# Substitutions at the Interface Between a Nanobody and a DUF4279 Domain

The target was a DUF4279 domain-containing protein from Xanthomonadales, and the binder was a nanobody of 116 residues. Every structure and every outcome described here was computed; none was measured at the bench. Residues are numbered sequentially along each chain.

Target sequence: MTAVMKRKVVSLTFRGFEIDPCQVEALLGVSASSVGRRGSPVKPGVETVLLRSFAKFAIELDAGCRLDEVVPSLLNRLGGVEKISQVRDAVSPEFFELDITWPVKWSDEQEGGFFPTHVIADLFHLKCALSFGFV

Starting design: QVQLVESGGGLVQPRGSLRLSCAASGFTFSIKIMSWYRQAPGKEREMVSTILIRAPISNYSDSVKGRFTISRDNAKNTVYLHMNSLKPEDTAVYYCNAHTKKGGPWGQGTQVTVSS

Folding the sequences together gives this model.
């Protein structure tokens, strides 16, 4: 019986801004994992439209990766805290969120998570909300 | 409200240079990002370059990288596009956009013509 290990996912999302999402990608120099444009259907075939543009940048890591490693890895991939802060300020999103999806079901990995003070300081500097999902 | 005026276009020979200006007036404090776009006859408007007003971050389309440089003079509320090594395919009307509202604001545009 082969067990499929779900991966930790950390994502940073810009939501609610006027420039096109491709310009957010270009300013960061990194392709988004997903984008949505205000006025486009929420999903194919529905009449409900997005009220806000968004650009989501996600990193999947293997199970066993620590929370204190995953967040800095995403921030580094996006060019570091200072670059992200400068792009966020200019883009001026209504919502700026870091989301963490942590798979805990069927896991023998009894690894708790913590945010070192420097990670907390980085998130504060970024003025981002923090969201958790344990799945 | 923000108003934008482009200038500096003209006729130039291949491999020549031009400097375009985008002067902003009105509520210019609200401007955080400025972009240059261009539109050639029969083609859609395309992004050329974008600059952040308060940070040293800019980007260029692949077609102009290494040839064009975007810069700003915040004291004059002006953004420049320094175009070098011009090619006939750079012929277009060039527009700036301040991104302070959906779809704009745009300037009236300035014509750049590179002779073939």
């Amino acid at each position: 019986m082969t067990a499929v290990m779900k991966r930790k996912v950390v994502s940073l999302t810009f939501r609610g801004f006027e420039i096109d999402p491709c310009q957010v990608e270009a300013l960061l120099g990194v392709s988004a994992s997903s984008v949505g444009r205000r006025g486009s259907p929420v999903k194919p075939g529905v009449e409900t439209v997005l009220l806000r543009s968004f650009a989501k940048f996600a990193i999947e890591l293997d199970a066993g990766c620590r929370l204190d490693e995953v967040v800095p890895s995403l921030l580094n991939r996006l060019g570091g805290v200072e670059k992200i802060s400068q792009v966020r300020d200019a883009v001026s999103p209504e919502f700026f969120e870091l989301d963490i999806t942590w798979p805990v079901k069927w896991s023998d990995e009894q690894e708790g998570g913590f945010f070192p003070t420097h990670v907390i300081a980085d998130l504060f500097h970024l003025k981002c909300a923090l969201s958790f999902g344990f799945v | 409200q923000v108003q934008l005026v482009e200038s500096g276009g003209g006729l130039v020979q291949p491999r020549g240079s031009l400097r375009l200006s985008c002067a902003a007036s009105g509520f210019t404090f609200s401007i955080k990002i400025m972009s240059w776009y261009r539109q050639a006859p029969g083609k859609e408007r395309e992004m050329v370059s974008t600059i952040l007003i308060r940070a040293p971050i800019s980007n260029y389309s692949d077609s102009v990288k290494g040839r064009f440089t975007i810069s700003r003079d915040n004291a004059k509320n002006t953004v420049y596009l320094h175009m070098n090594s011009l090619k006939p395919e750079d012929t277009a009307v060039y527009y700036c956009n301040a991104h302070t509202k959906k779809g704009g604001p745009w300037g009236q545009g300035t014509q750049v013509t590179v002779s073939s």

The starting design sat on two target helices and a neighbouring loop. In CDR1, Ile33 lay against target Ile19, Ala90 and Val91, Lys32 met Ala90 and Ser92, and Ser35 hydrogen-bonded to Gln23. In CDR2, Thr50 also hydrogen-bonded to Gln23, Leu52 covered Leu27 and Ala90, Ala55 and Ile57 rested on Gln86, and Asn59 hydrogen-bonded to the backbone of Ala26. In CDR3, His99 touched Ile19, while Lys102 sat close to Arg38, a residue of like charge. This design was the first baseline.

(1) The first candidate carried I33V/L52W. Ile33 in CDR1 touched target Ile19, Ala90 and Val91; Leu52 in CDR2 touched Leu27 and Ala90. Predicted binding was weaker, and the baseline stood. The model did not settle on a reliable placement, so the new contacts could not be read. Tryptophan may have been too bulky for the place leucine had filled, but the pair was not separated.

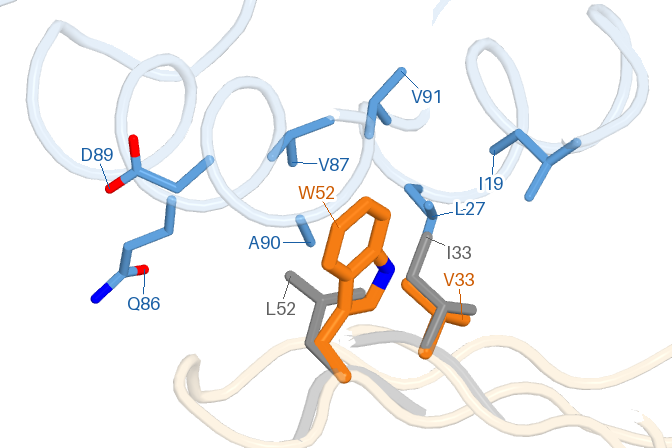
I33V/L52W laid onto the earlier design's pose, with old side chains gray, new ones orange and target residues blue, among them Ile19, Leu27, Ala90 and Val91. Each close-up shows one of several predicted models, with close polar atoms joined by dashes; the text goes by what most predictions agree on, which may be fewer bonds.

(2) The next candidate carried I57Y alone. Ile57, in CDR2, lay against target Gln86. The substitution was expected to hurt binding, and the baseline was kept. Tyr57 had no dependable modelled position from which to read contacts. The likely difficulty was the size of the aromatic side chain.

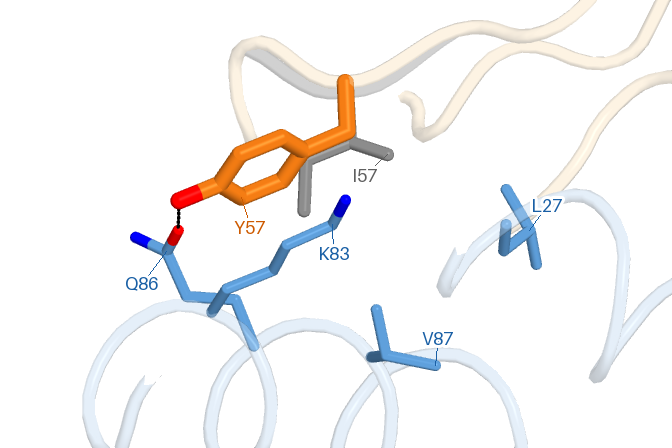
I57Y in CDR2, with target residues Leu27, Lys83, Gln86 and Val87.

(3) H99Y/K102R changed two CDR3 positions. His99 had touched only Ile19 of the target, and Lys102 had sat beside Arg38. Predicted binding was stronger, and this candidate became the baseline. Tyr99 now met Glu18, Ile19 and Val91 and hydrogen-bonded to the backbone of Glu18 and Val91. Arg102 had only marginal contact with Glu18. Nearby, Lys101 reached Ser92, while Thr50 lost its hydrogen bond to Gln23. Tyrosine's pairing of an aromatic ring with a hydroxyl probably suited this mixed surface, though the two substitutions were not tested apart.

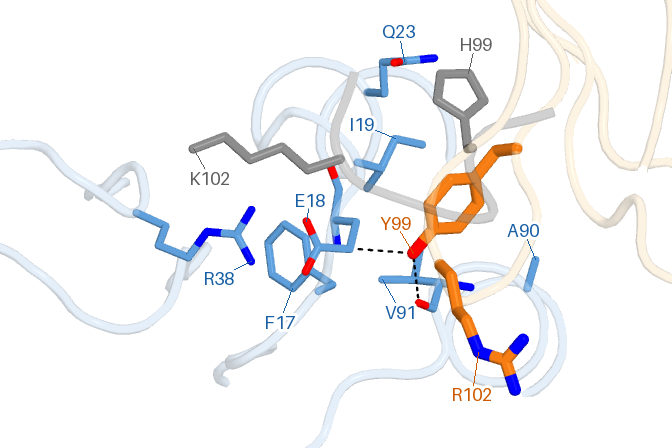
H99Y/K102R in CDR3, with target residues Glu18, Ile19, Arg38 and Val91 among those drawn.

(4) Y99F/R102K returned to the same two positions. Tyr99 held the contacts just described, and Arg102 only grazed Glu18. Predicted binding was far weaker, so the baseline did not change. Phe99 touched Ile19 and Gln23 but made no hydrogen bond; Lys102 grazed Glu18 much as arginine had, and Lys101 lost Ser92. Phenylalanine keeps the ring but lacks the hydroxyl, which may explain much of the drop.

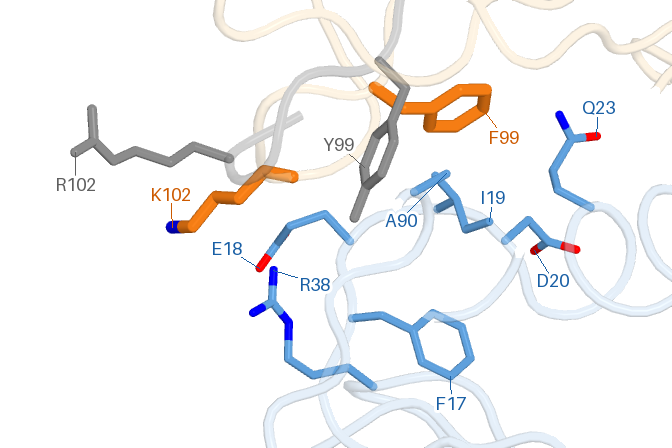
Y99F/R102K in CDR3, with target residues Glu18, Ile19, Gln23 and Arg38 among those drawn.

(5) I33D/A55I/K101R touched all three loops. Ile33 lay against target Ile19, Leu27 and Ala90, Ala55 against Gln86, and Lys101 against Ser92. The combination was expected to hurt binding badly, and the baseline stood. No trustworthy arrangement emerged for the new side chains. Aspartate's negative charge was probably a poor match for the nonpolar residues around position 33, but the shares of the other two substitutions are unknown.

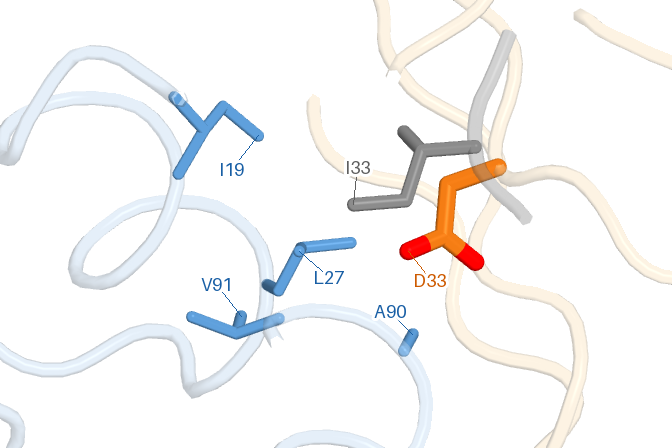
I33D laid onto the earlier design's pose, with target residues Ile19, Leu27, Ala90 and Val91.

(6) S35G/Y99W paired CDR1 with CDR3. Ser35 hydrogen-bonded to target Gln23, and Tyr99 spanned Glu18, Ile19 and Val91, with hydrogen bonds to the backbone of Glu18 and Val91. Predicted binding was much weaker, and the baseline was retained. The new contacts remained unresolved. Glycine has no side chain to replace serine's hydrogen bond, and tryptophan lacks tyrosine's hydroxyl; either loss could have contributed.

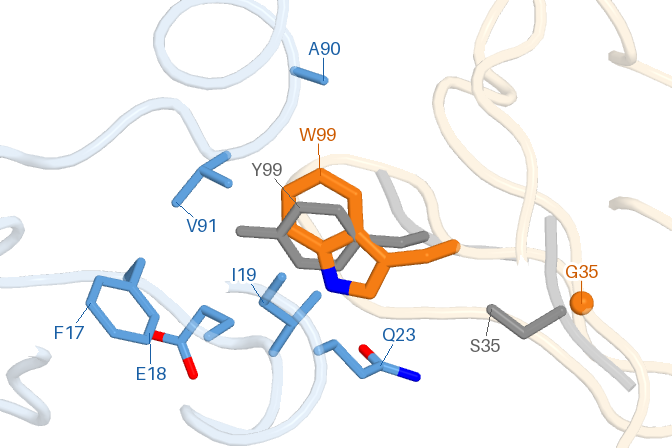
S35G/Y99W, with target residues Glu18, Ile19, Gln23 and Val91 among those drawn.

(7) L52V/I57F altered two CDR2 residues. Leu52 covered target Leu27, Gln86 and Ala90, and Ile57 lay against Leu27, Lys83 and Gln86. The outcome was a large predicted loss of binding, leaving the baseline unchanged. The modelled interface was too uncertain to yield contacts. Valine is smaller than leucine and phenylalanine bulkier than isoleucine, so a poorer fit at either position is plausible.

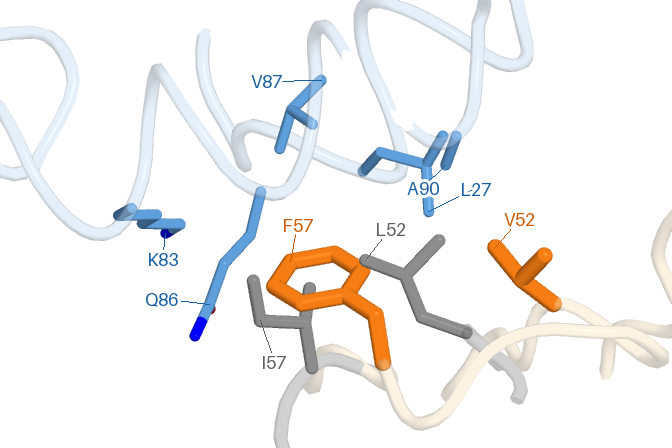
L52V/I57F in CDR2, with target residues Leu27, Lys83, Gln86, Val87 and Ala90.

(8) S35K/N59Q/Y99H spanned all three loops. Ser35 hydrogen-bonded to target Gln23; Asn59 touched Ala26 and hydrogen-bonded to its backbone; Tyr99 held Glu18, Ile19 and Val91. Together these substitutions were expected to weaken binding greatly, and the baseline carried on. Again, the new side chains could not be placed with confidence. Lysine is far larger than serine and carries a charge, a likely burden at position 35, although blame cannot be divided among the three.

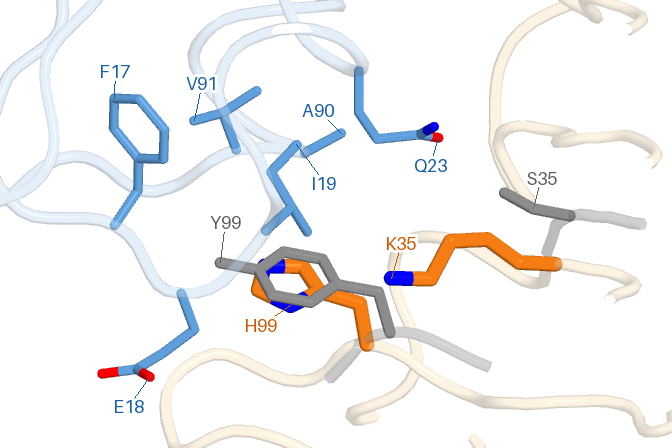
S35K and Y99H, with target residues Glu18, Ile19, Gln23 and Val91 among those drawn.

(9) L52V/Y99R combined CDR2 with CDR3. Leu52 covered target Leu27, Gln86 and Ala90, while Tyr99 met Glu18, Ile19 and Val91. Predicted binding fell sharply, and the baseline remained in place. No reliable contacts could be assigned. Arginine offers a positive charge near Glu18 but has neither the ring nor the hydroxyl of tyrosine, which may have mattered more.

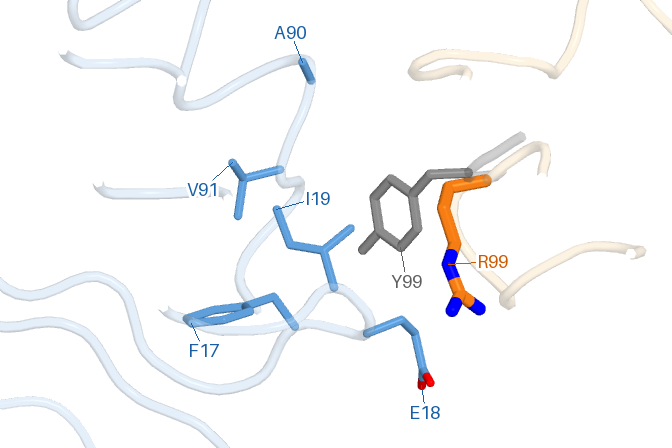
Y99R in CDR3, with target residues Phe17, Glu18, Ile19, Ala90 and Val91.

(10) A55F/N59L/G103P changed two CDR2 residues and one in CDR3. Ala55 touched target Gln86, Asn59 hydrogen-bonded to the backbone of Ala26, and Gly103 was at the edge of Glu18. Predicted binding was weaker, so the baseline was not replaced. Phe55 spread over Glu82, Lys83 and Gln86, Leu59 met Ala26 and Leu27, and Pro103 met Glu18. Against these gains, Ser35 lost its hydrogen bond to Gln23, Thr50 lost Leu27 and Leu52 lost Gln86. Leucine's nonpolar side chain cannot replace asparagine's hydrogen bond, one probable cost among several.

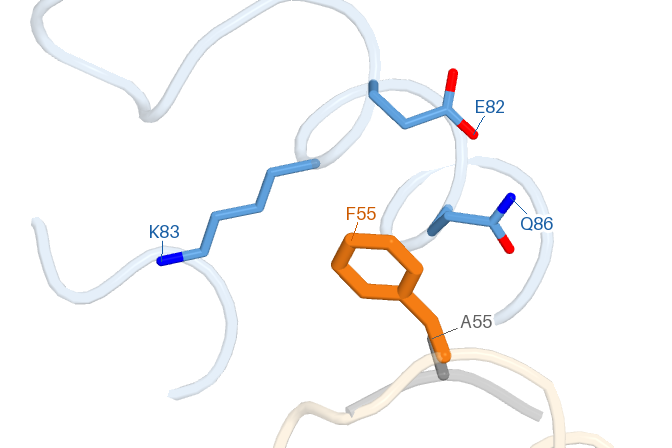
A55F in CDR2, with target residues Glu82, Lys83 and Gln86.

(11) G104Y was a single CDR3 substitution. Gly104 had no steady contact with the target. Predicted binding was stronger, and this candidate became the baseline. Tyr104 lay against Glu18, and the binder's framework residue Tyr37 gained contact with Asp20, including a hydrogen bond. The added side chain probably helped by supplying contact where glycine had none to offer.

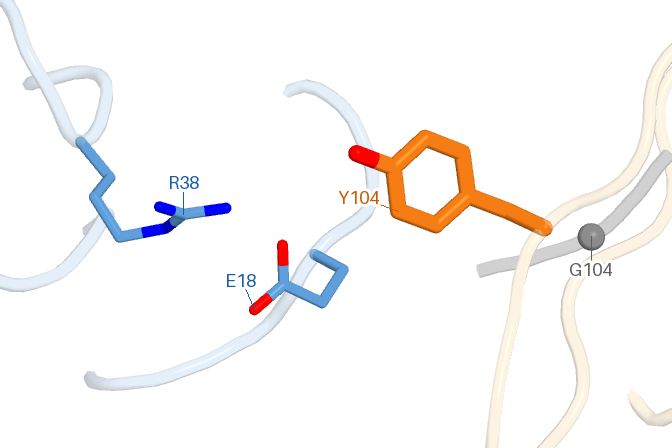
G104Y in CDR3, with target residues Glu18 and Arg38.

(12) T100N was also made alone in CDR3. Thr100 had no steady target contact. Predicted binding was essentially unchanged, and the baseline was kept. Asn100 did not touch the target either, although Lys32 gained a hydrogen bond to the backbone of Asp89. A swap between two small polar residues away from the target would be expected to matter little.

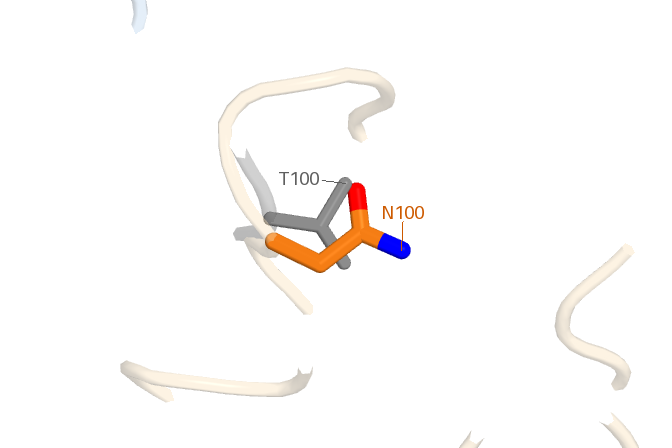
T100N in CDR3, where no target residue is close enough to be drawn.

(13) T50L/L52H changed neighbouring parts of CDR2. Thr50 lay against target Leu27, and Leu52 against Leu27, Gln86 and Ala90. The pair was expected to hurt binding, and the baseline stood. Leu50 reached Gln23, Ala26 and Leu27, while His52 hydrogen-bonded to the backbone of Gln86 and kept Ala90 but gave up Leu27. Tyr37 also lost its contact with the side of Asp20, and Ile57 lost Gln86. Histidine's greater polarity may have suited this largely nonpolar patch less well than leucine.

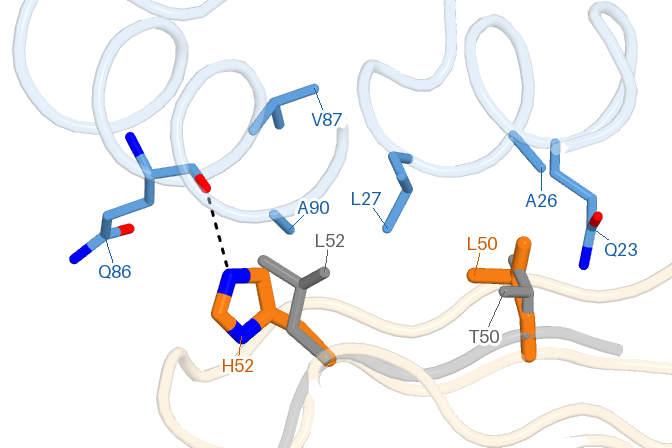
T50L/L52H in CDR2, with target residues Gln23, Leu27, Gln86 and Ala90 among those drawn.

(14) S35G/Y99E returned to CDR1 and CDR3. Ser35 hydrogen-bonded to target Gln23; Tyr99 touched Glu18, Ile19 and Val91 and hydrogen-bonded to the backbone of Val91. Predicted binding was far weaker, and the baseline did not move. The new contacts could not be established. Glutamate brings a negative charge near Glu18 and lacks tyrosine's ring, a likely penalty, though losing serine may also have counted.

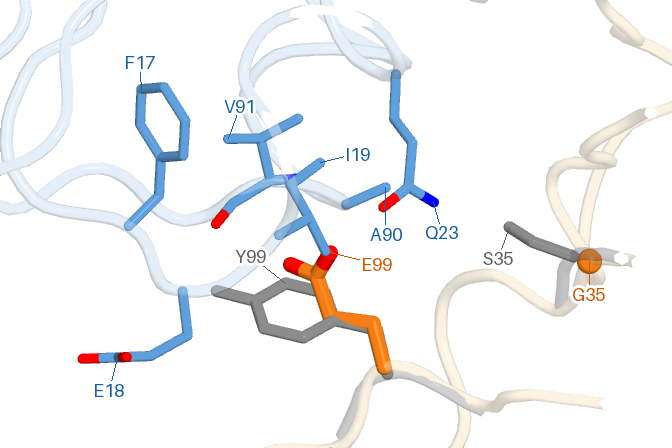
S35G/Y99E laid onto the earlier design's pose, with target residues Glu18, Ile19, Gln23 and Val91 among those drawn.

(15) K32V/T100N/G103E joined one CDR1 substitution to two in CDR3. Lys32 lay against target Ala90; Thr100 and Gly103 had no steady contact. Predicted binding was stronger, and the trio became the baseline. Val32 kept Ala90, while Asn100 and Glu103 still touched nothing steadily. Met47 gained Cys22, and Lys101 gained a hydrogen bond to the backbone of Asp89, but Tyr99 lost Val91. Valine, uncharged and nonpolar, plausibly suits Ala90 better than lysine, yet the trio was never separated.

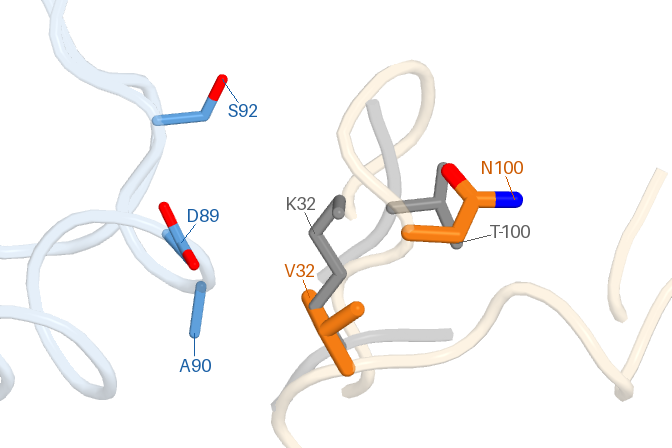
K32V/T100N, with target residues Asp89, Ala90 and Ser92.

(16) F29S/S58F changed one residue in CDR1 and one in CDR2. Neither Phe29 nor Ser58 had a steady target contact. Predicted binding was stronger, and this candidate became the baseline. Ser29 and Phe58 also stayed clear of the target. Elsewhere, Ile57 gained Val87 and Tyr104 gained Glu18. Direct contacts do not explain how the two substitutions led to this result.

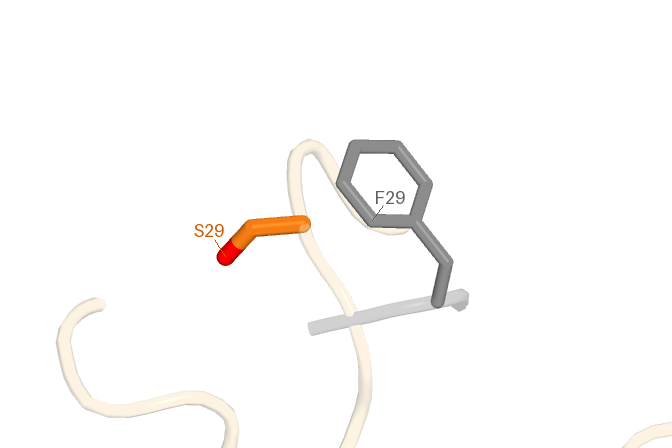
F29S in CDR1, with the old binder laid onto the new pose and no target residue close enough to be drawn.

The last candidate was the overall best, with predicted binding far stronger than that of the starting design. It carried K32V, H99Y, T100N, K102R, G103E, G104Y, F29S and S58F.

Final design: QVQLVESGGGLVQPRGSLRLSCAASGFTSSIVIMSWYRQAPGKEREMVSTILIRAPIFNYSDSVKGRFTISRDNAKNTVYLHMNSLKPEDTAVYYCNAYNKREYPWGQGTQVTVSS

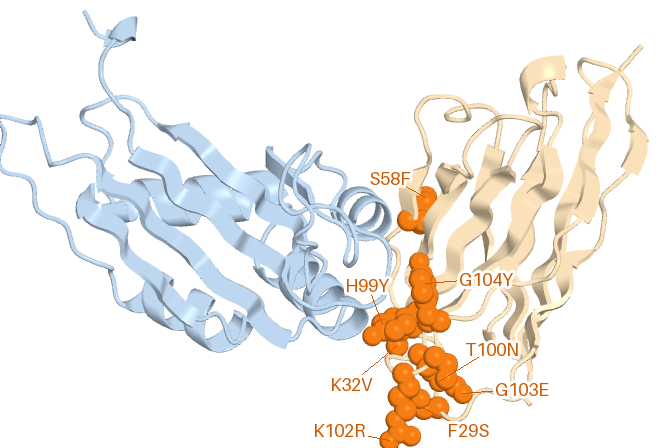
The whole final complex, with the target pale blue, the binder pale orange and the side chains that differ from the start shown as orange spheres.

For this target, the predictions favor a nonpolar center with polar contacts around it. Ile33, Leu52 and Ile57 of the binder cover target residues including Ile19, Leu27, Ala90 and Val87. They are best left as medium-sized aliphatic side chains: I57Y hurt by itself, whereas the unfavorable changes at 33 and 52 always came with others. Valine at 32 appears compatible with Ala90.

Position 99 favors tyrosine. Histidine, phenylalanine, tryptophan, arginine and glutamate all fared worse there, though always alongside other substitutions. Tyrosine at 104 has the clearest support, since it helped alone; in the final model it reached Glu18, Ile19, Asp20 and Gln23.

Small polar residues are favored at 35 and 59, where Ser35 bonds to Gln23 and Asn59 to the backbone of Ala26. Replacements at both sites did poorly, but never in isolation. The predictions advise against charge at 33, bulky aromatics at 57 and the loss of tyrosine at 99. Position 100 seems tolerant, and the benefit seen with the changes at 29 and 58 remains unexplained.